Researcher: The target is Lipoprotein, possibly a single domain of it: MIIGFVLLVSACGTDFCDAMPVSDDIYLNQESCQLVLDAIHERRPEAILLCGEVWREESDDKESTD

The starting antibody Fv, numbered sequentially along each chain, is: VH: QVQLVQSGAEVKKPGSSVKVSCKASGGSSNLNSVSWVRQAPGQGLEWMGWIISNYGKTNYAQKFQGRVIITADESSNTAYMELNSLKSEDTAVYYCAKPVWREYGSISDLQNIGLAIWGQGTMVTVSS VL: DIVLTQTPLSLPVSLGDQASISCRSSQSLVNSKGNNDLHWYLQKPGQSPKLLIYKASNRASGVPDRFSGSGSGTDFTLKISRVEAEDLGVYFCSQDIQFLIYTFGAGTKLELK

Co-folded model of the target and the binder:
Amino acid sequence: MIIGFVLLVSACGTDFCDAMPVSDDIYLNQESCQLVLDAIHERRPEAILLCGEVWREESDDKESTD
Amino acid sequence: QVQLVQSGAEVKKPGSSVKVSCKASGGSSNLNSVSWVRQAPGQGLEWMGWIISNYGKTNYAQKFQGRVIITADESSNTAYMELNSLKSEDTAVYYCAKPVWREYGSISDLQNIGLAIWGQGTMVTVSS
Amino acid sequence: DIVLTQTPLSLPVSLGDQASISCRSSQSLVNSKGNNDLHWYLQKPGQSPKLLIYKASNRASGVPDRFSGSGSGTDFTLKISRVEAEDLGVYFCSQDIQFLIYTFGAGTKLELK
Repeated sequence: MIIGFVLLVSACGTDFCDAMPVSDDIYLNQESCQLVLDAIHERRPEAILLCGEVWREESDDKESTD
Repeated sequence: QVQLVQSGAEVKKPGSSVKVSCKASGGSSNLNSVSWVRQAPGQGLEWMGWIISNYGKTNYAQKFQGRVIITADESSNTAYMELNSLKSEDTAVYYCAKPVWREYGSISDLQNIGLAIWGQGTMVTVSS
Repeated sequence: DIVLTQTPLSLPVSLGDQASISCRSSQSLVNSKGNNDLHWYLQKPGQSPKLLIYKASNRASGVPDRFSGSGSGTDFTLKISRVEAEDLGVYFCSQDIQFLIYTFGAGTKLELK
């Protein structure tokens, strides 16, 4: 299950190497992550920023794959 | 949870263009990042490019550079892949797919776990 | 470009057999955190690919434990301890050592003899 969002930035700019979290925060919803993303984008429009969906296996039925 | 629903099959003539849509629905998730992958009949998977929907950042595989345009409409949570100057070898099923991240015990150990969410695919046939 | 070479391309089996599929990368897939950016997908006939194994050895949600992945660097293996009918289809390895840039192996078709 997707449990939240992490704000990621490309470590190599346009070279698209591994991405790094901007901070230790996991945002509960897209809107909260987007607000921070937009603020950084305003200062650095060239940055590659992404609100990435964070996955965790929930404790619901393991025999159900979805 | 997020589902990706793609537009229907298309039949095109060589030299024309096709535009396939991919709508994210279900749960509270948005597009964020979408990759496009195609599969010619009886053949393997071929990555075409991605978009990060917020500000239209894109990256295209070299093979498709100049022919592919990936866009997104944030208000409808829909991504689009347009392929121009179609040839018969572009006959394929076109998929949209999304990456997902997972933490390994701490937030500092966040890792991409690959393309975990796939659309149903869109068959594009290019024939004269 | 990073090339993934899968062997075999076709793997005929009887139900209950053990199956083994190899994926070899032209470059190391070890990322800066020491994990291998190699994933396995299963595509059943008429369906989209589904994530089976991520980061070389981790089963995706709902994947039975008869599937196991192993390997590091350039050489990777997917094993199925007892093949069941639902396991038939095409297996692809995939890599993304560069952020969100993917390549795929040519696929291995697991089919009945």

Modeller: Everything said here about structures and binding comes from computational prediction, not measurement.

Researcher: Does light-chain p.Phe99Tyr leave predicted binding unchanged?

Modeller: Yes, essentially, so it isn't kept. In CDR-L3, Phe99 rests against the target's Phe16, Cys17 and Ala19. Tyrosine preserves that aromatic packing and also reaches target Asp18, while heavy-chain Ile52 and light-chain Leu100 pick up target Phe16. The extra contacts bring no clear benefit.

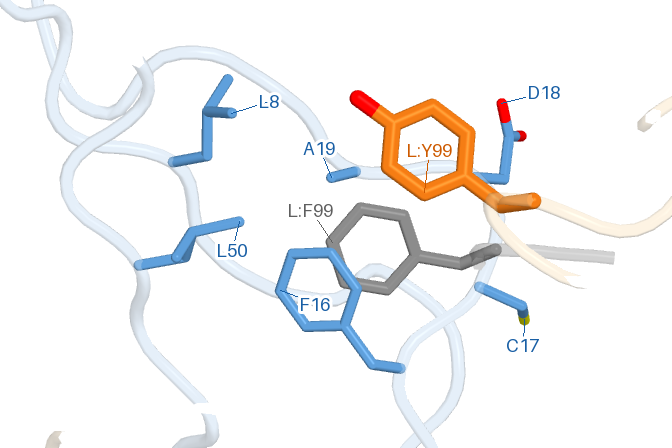
Light-chain p.Phe99Tyr beside target residues Phe16 to Ala19, with the old side chain gray, the new one orange and the target blue. These views use one predicted model apiece and draw its polar contacts as dashes; some don't hold up in repeat predictions, and the text doesn't count them.

Researcher: What happens to predicted binding if we go with heavy-chain p.Asn32Leu, p.Lys98Arg, p.Val100Ile and p.Ile107Val?

Modeller: Nothing really, and the starting design remains the running best. In CDR-H1, Leu32 trades hydrogen bonds to target Gln30 and the Cys51 backbone for packing against target Phe5 and Glu53. The CDR-H3 swaps are conservative: Arg98 keeps the salt bridge to target Glu53, Ile100 stays on target Trp55, and Val107 adds target Val6 and Pro21 to Asp24 and Ile26. Gains and losses may cancel.

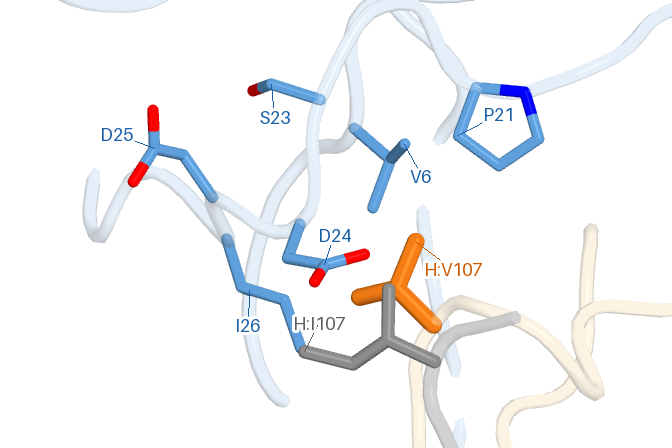
Heavy-chain p.Ile107Val among target Val6, Pro21, Asp24 and Ile26.

Researcher: Do heavy-chain p.Tyr55Leu, p.Asn59Phe and p.Arg102Ala, with light-chain p.Phe99His, leave binding intact?

Modeller: No, they are predicted to impair it, and are dropped. In CDR-H2, Tyr55 lies against the target's helical Leu37 and His41 and hydrogen-bonds to Asp38; leucine, lacking a hydroxyl, moves to target Ile48 and Leu49. Ala102 forfeits the salt bridge to target Glu57, and the more polar His99 retains only target Cys17. Phe59 finds target Asp15 and Phe16, evidently without making up the difference.

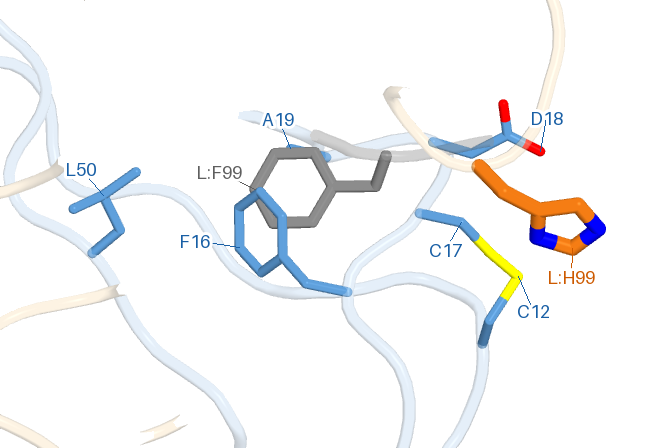
Light-chain p.Phe99His near target Phe16, Cys17 and Ala19.

Researcher: Does heavy-chain p.Val100Ala make the binder–target association less stable?

Modeller: No, modelled stability is about the same, and valine stays. Alanine still touches the target's Trp55, and heavy-chain Ile117 now meets that ring too. The exact bulk at position 100 seems to matter little.

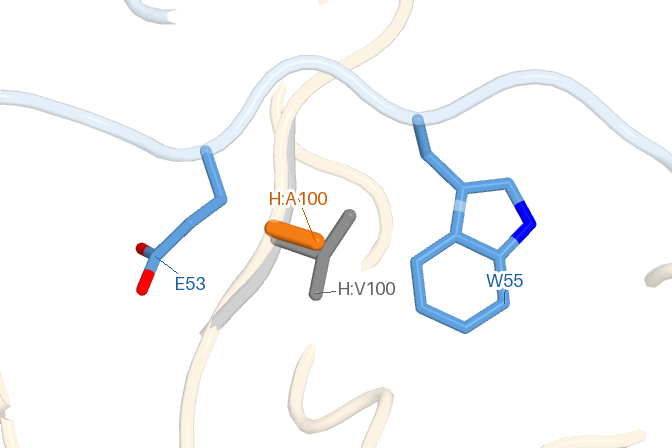
Heavy-chain p.Val100Ala beside target Glu53 and Trp55.

Researcher: Predict the direction in which light-chain p.Ile97Leu shifts affinity for the target.

Modeller: Neither; predicted affinity holds, and the swap is set aside. Ile97 in CDR-L3 has no lasting target contact, and leucine only grazes target Phe16, Cys17 and Asp18. Heavy-chain Ile107 slips off target Ile26, at no evident cost.

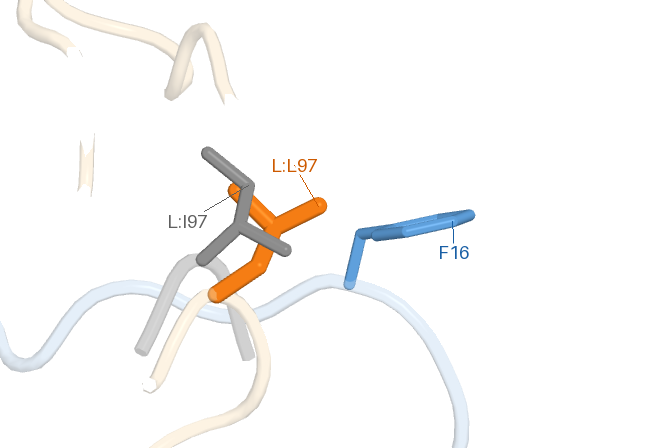
Light-chain p.Ile97Leu near target Phe16.

Researcher: Do heavy-chain p.Asn32Ser, p.Ile52Phe and p.Asn59Thr, with light-chain p.Ser61Asp, leave binding unchanged?

Modeller: No, predicted binding goes down, so none is kept. The shorter Ser32 loses asparagine's hydrogen bonds to target Gln30 and Cys51. In CDR-H2, the bulkier Phe52 leaves target Leu50 for Phe16 and Ile48, and nearby Asn54 loses target Leu37. Thr59 makes no stable contact, and light-chain position 61 only skims the target either way. The changes at 32 and 52 are plausible causes, but neither is isolated.

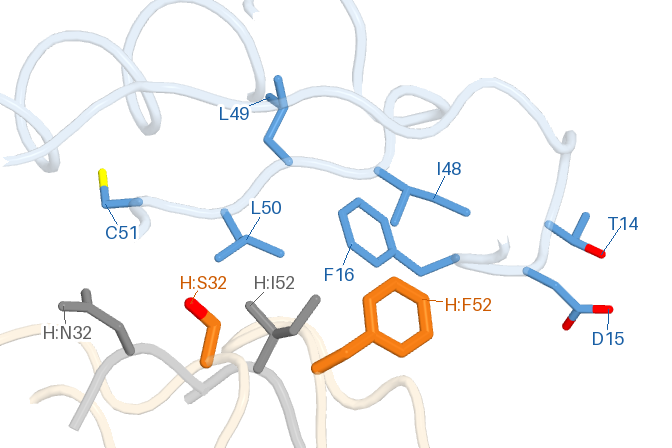
Heavy-chain p.Asn32Ser and p.Ile52Phe near target Phe16, Ile48, Leu50 and Cys51.

Researcher: What happens to binding with heavy-chain p.Leu31Lys?

Modeller: It is roughly unchanged in the prediction, and leucine stays. Leu31 just brushes target Glu53, whereas lysine lies against target Gln30. Heavy-chain Ser28 and Ser29 gain hydrogen bonds to target Glu53, but Asn30 and Ser33 lose their packing on target Gln30 and Leu50, respectively. CDR-H1 appears simply to exchange contacts.

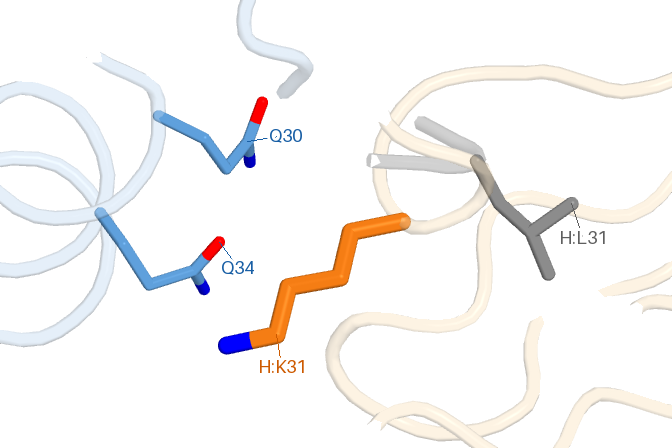
Heavy-chain p.Leu31Lys beside target Gln30 and Gln34.

Researcher: Do heavy-chain p.Tyr55Asn, p.Trp101Tyr and p.Arg102Ala, with light-chain p.Asp96Asn, leave binding intact?

Modeller: No, modelled binding suffers, and the running best stands. Trp101 in CDR-H3 covers the target's Leu8, Leu50 and Gly52, while its backbone pairs with the target strand at Glu53 and Trp55. The smaller tyrosine keeps that pairing but loses Leu50. Asn55 gives up the target helix, and Ala102 again removes the salt bridge to target Glu57. Light-chain position 96 stays out of contact. Any of the heavy-chain losses could contribute.

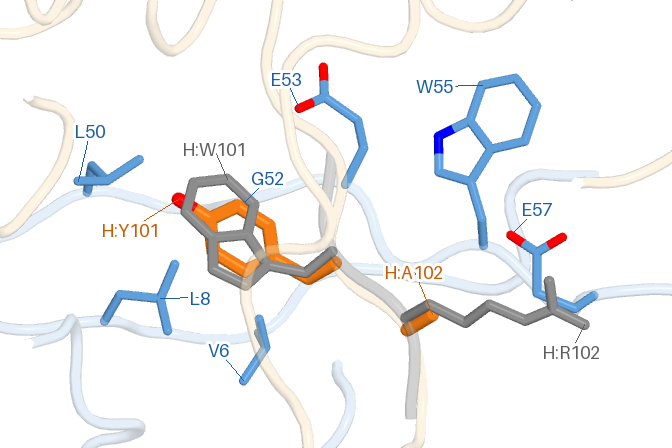
Heavy-chain p.Trp101Tyr and p.Arg102Ala with target Leu8, Leu50, Trp55 and Glu57.

Researcher: Do heavy-chain p.Trp101His, p.Ile107Val and p.Leu110Ile, with light-chain p.Phe99Ile, make the association less stable?

Modeller: Yes, it is predicted to be far less stable, and the variant is discarded. No reliable bound arrangement emerges, so new contacts can't be described. The swaps shrink Trp101, remove the light-chain ring from target Phe16, and reshape Leu110, which sits against target Val6 and Val54. Disturbing several hydrophobic contacts together may be too much, though no single swap can be blamed.

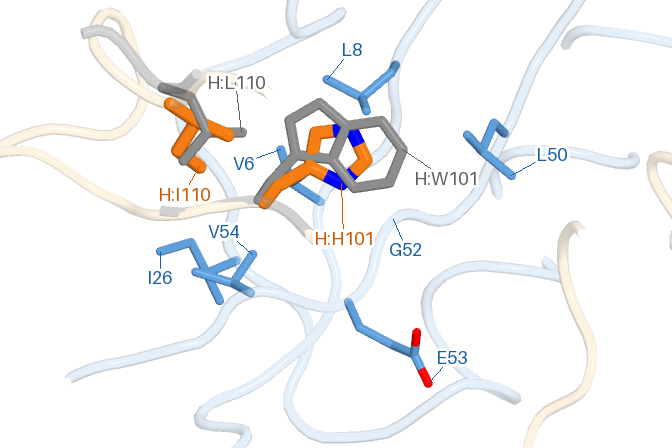
Heavy-chain p.Trp101His and p.Leu110Ile with target Val6, Leu8, Leu50 and Val54.

Researcher: In which direction do heavy-chain p.Ser28Asp and light-chain p.Phe99Tyr shift affinity?

Modeller: Upward; predicted affinity rises, and this becomes the running best. Ser28 in CDR-H1 has no consistent contact, but aspartate settles against target Phe5, Asn29 and Gln30, and its side chain hydrogen-bonds to the Gln30 backbone. Tyr99 adds target Asp18 as before. Since tyrosine alone makes little difference, Asp28 probably supplies the gain, although it may need its partner.

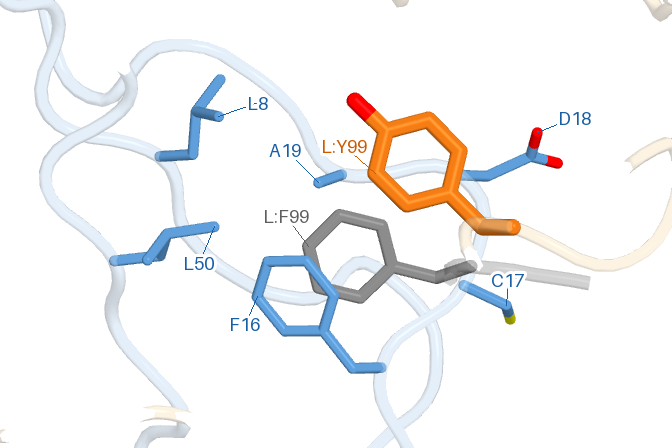
Light-chain p.Phe99Tyr with target Phe16, Cys17, Asp18 and Ala19.

Researcher: On that design, do heavy-chain p.Asn32Met and p.Arg102Met leave binding unchanged?

Modeller: Yes, approximately, in the prediction, so they aren't adopted. Met32 exchanges hydrogen bonds to target Gln30, Cys51 and Glu53 for packing on Gln30. Arg102 touches target Glu57 without a salt bridge in this running best, and methionine spreads along target Trp55, Arg56 and Glu57. Heavy-chain Glu103 also gains a salt bridge to target Arg56 and a backbone bond to Trp55, perhaps offsetting the losses.

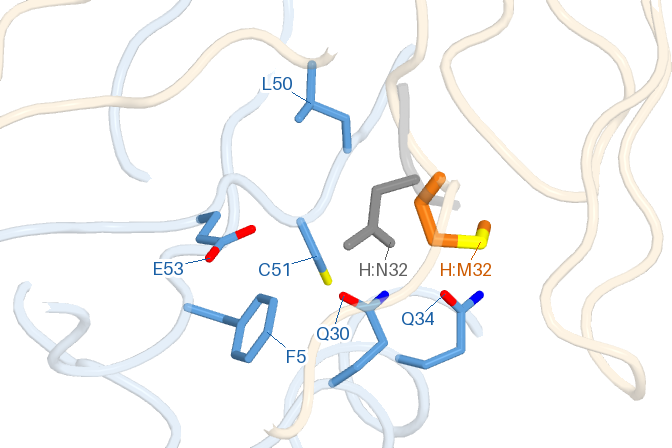
Heavy-chain p.Asn32Met near target Gln30, Cys51 and Glu53.

Researcher: What happens if we go with heavy-chain p.Ser33Thr, p.Glu103Tyr, p.Ile107Val and p.Ala116Val?

Modeller: Predicted binding improves, and all are carried forward. In the running best, Glu103 hardly reaches target Ile26. Tyrosine lies against target Ile3, Ile26 and Val54, a hydrophobic patch that should suit a ring better than a charge, and its backbone bonds to target Trp55. Thr33 stays on target Leu50, Val107 keeps target Pro21, Asp24 and Ile26 but loses Val6, and Val116 has no regular contact. Tyr103 is a tempting explanation, but no variant isolates it.

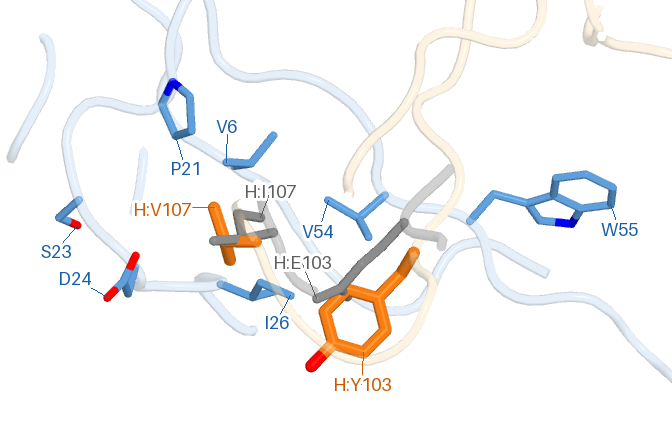
Heavy-chain p.Ile107Val and p.Glu103Tyr with target Pro21, Ile26, Val54 and Trp55.

Researcher: Does heavy-chain p.Asn30Ser leave binding intact?

Modeller: Yes, and it is predicted to improve it, giving a new running best. Both residues touch target Gln30, and with serine, heavy-chain Asp28 also packs there. The smaller side chain may let CDR-H1 sit closer, but the contacts hardly explain the gain.

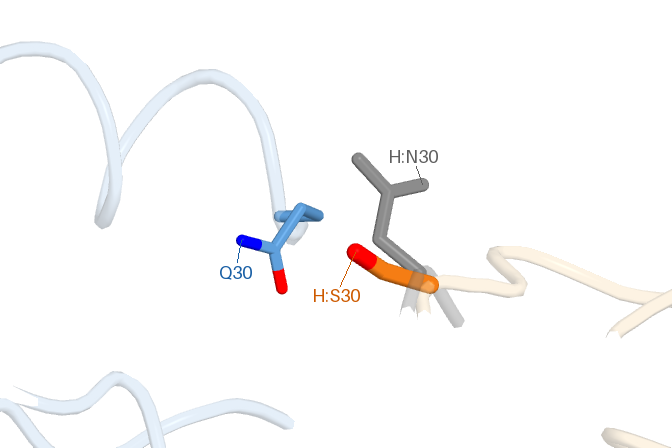
Heavy-chain p.Asn30Ser beside target Gln30.

Researcher: Does heavy-chain p.Arg102Leu make the association less stable?

Modeller: Yes, the modelled association weakens, so arginine stays. Leucine still touches target Trp55 and Glu57 but cannot form the salt bridge that arginine now makes with Glu57. Heavy-chain Asn32 also loses its hydrogen bond to target Glu53. The charge probably helps in this setting, though methionine is tolerated in the earlier variant, whose parent lacks the bridge.

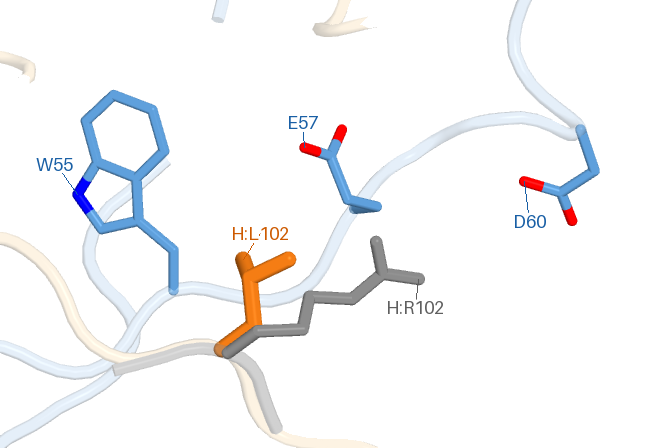
Heavy-chain p.Arg102Leu near target Trp55, Glu57 and Asp60.

Researcher: Predict the direction in which heavy-chain p.Lys57Asn shifts affinity.

Modeller: Downward; affinity is expected to drop, and lysine stays. From CDR-H2, Lys57 hydrogen-bonds to the backbone of target Thr14 and lies against target Asp15 and Ile48. Asparagine keeps only Ile48. Lysine's length, and perhaps its positive charge near Asp15, seems to suit this target loop.

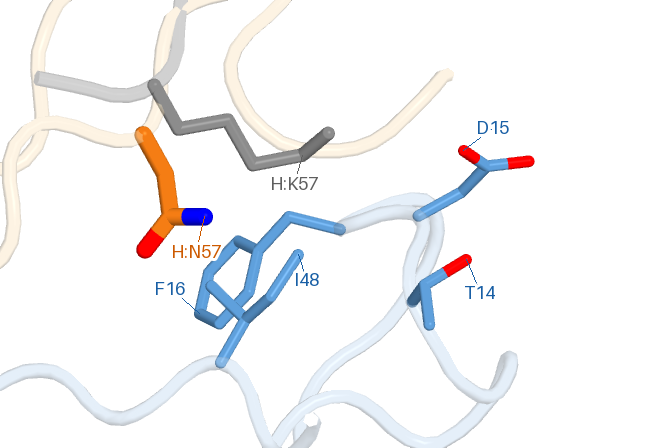
Heavy-chain p.Lys57Asn with target Thr14, Asp15 and Ile48.

Researcher: Which design is best overall?

Modeller: The one with heavy-chain p.Ser28Asp, p.Asn30Ser, p.Ser33Thr, p.Glu103Tyr, p.Ile107Val and p.Ala116Val, plus light-chain p.Phe99Tyr. It is predicted to bind far better than the start, with a confidently modelled interface. Its sequence is: VH: QVQLVQSGAEVKKPGSSVKVSCKASGGDSSLNTVSWVRQAPGQGLEWMGWIISNYGKTNYAQKFQGRVIITADESSNTAYMELNSLKSEDTAVYYCAKPVWRYYGSVSDLQNIGLVIWGQGTMVTVSS VL: DIVLTQTPLSLPVSLGDQASISCRSSQSLVNSKGNNDLHWYLQKPGQSPKLLIYKASNRASGVPDRFSGSGSGTDFTLKISRVEAEDLGVYFCSQDIQYLIYTFGAGTKLELK

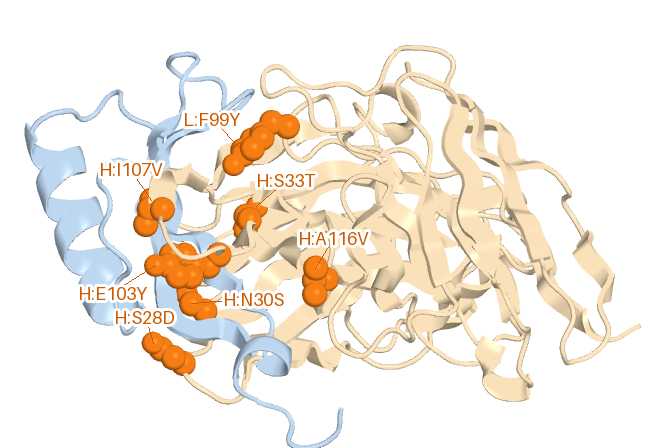
The whole final complex, with the target pale blue, the binder pale orange and the side chains that differ from the start as orange spheres.

Researcher: What does this target want from a binder?

Modeller: The predictions favor a CDR-H3 that pairs its backbone with the target strand at Glu53 and Trp55, with large aromatics at heavy-chain 101 and 103. Trp101 covers target Leu8 and Leu50, and Tyr103 covers target Ile3, Ile26 and Val54. Aliphatic residues at heavy-chain 107 and 110 extend the packing, while light-chain 99 suits phenylalanine or tyrosine against target Phe16.

Around that core, they favor long, positive heavy-chain side chains: Lys57 near target Thr14 and Asp15, lysine or arginine at 98 for target Glu53, and Arg102 for target Glu57. Near target Gln30, they prefer aspartate at heavy-chain 28 and a small serine at 30. Heavy-chain 31 and 100 and light-chain 97 tolerate the swaps tried.

The swaps to avoid most clearly are heavy-chain p.Arg102Leu and p.Lys57Asn, each of which lowers predicted binding alone. Shrinking heavy-chain Tyr55 or Trp101, or replacing light-chain 99 with histidine or isoleucine, also looks unfavorable, though that evidence comes only from combined swaps.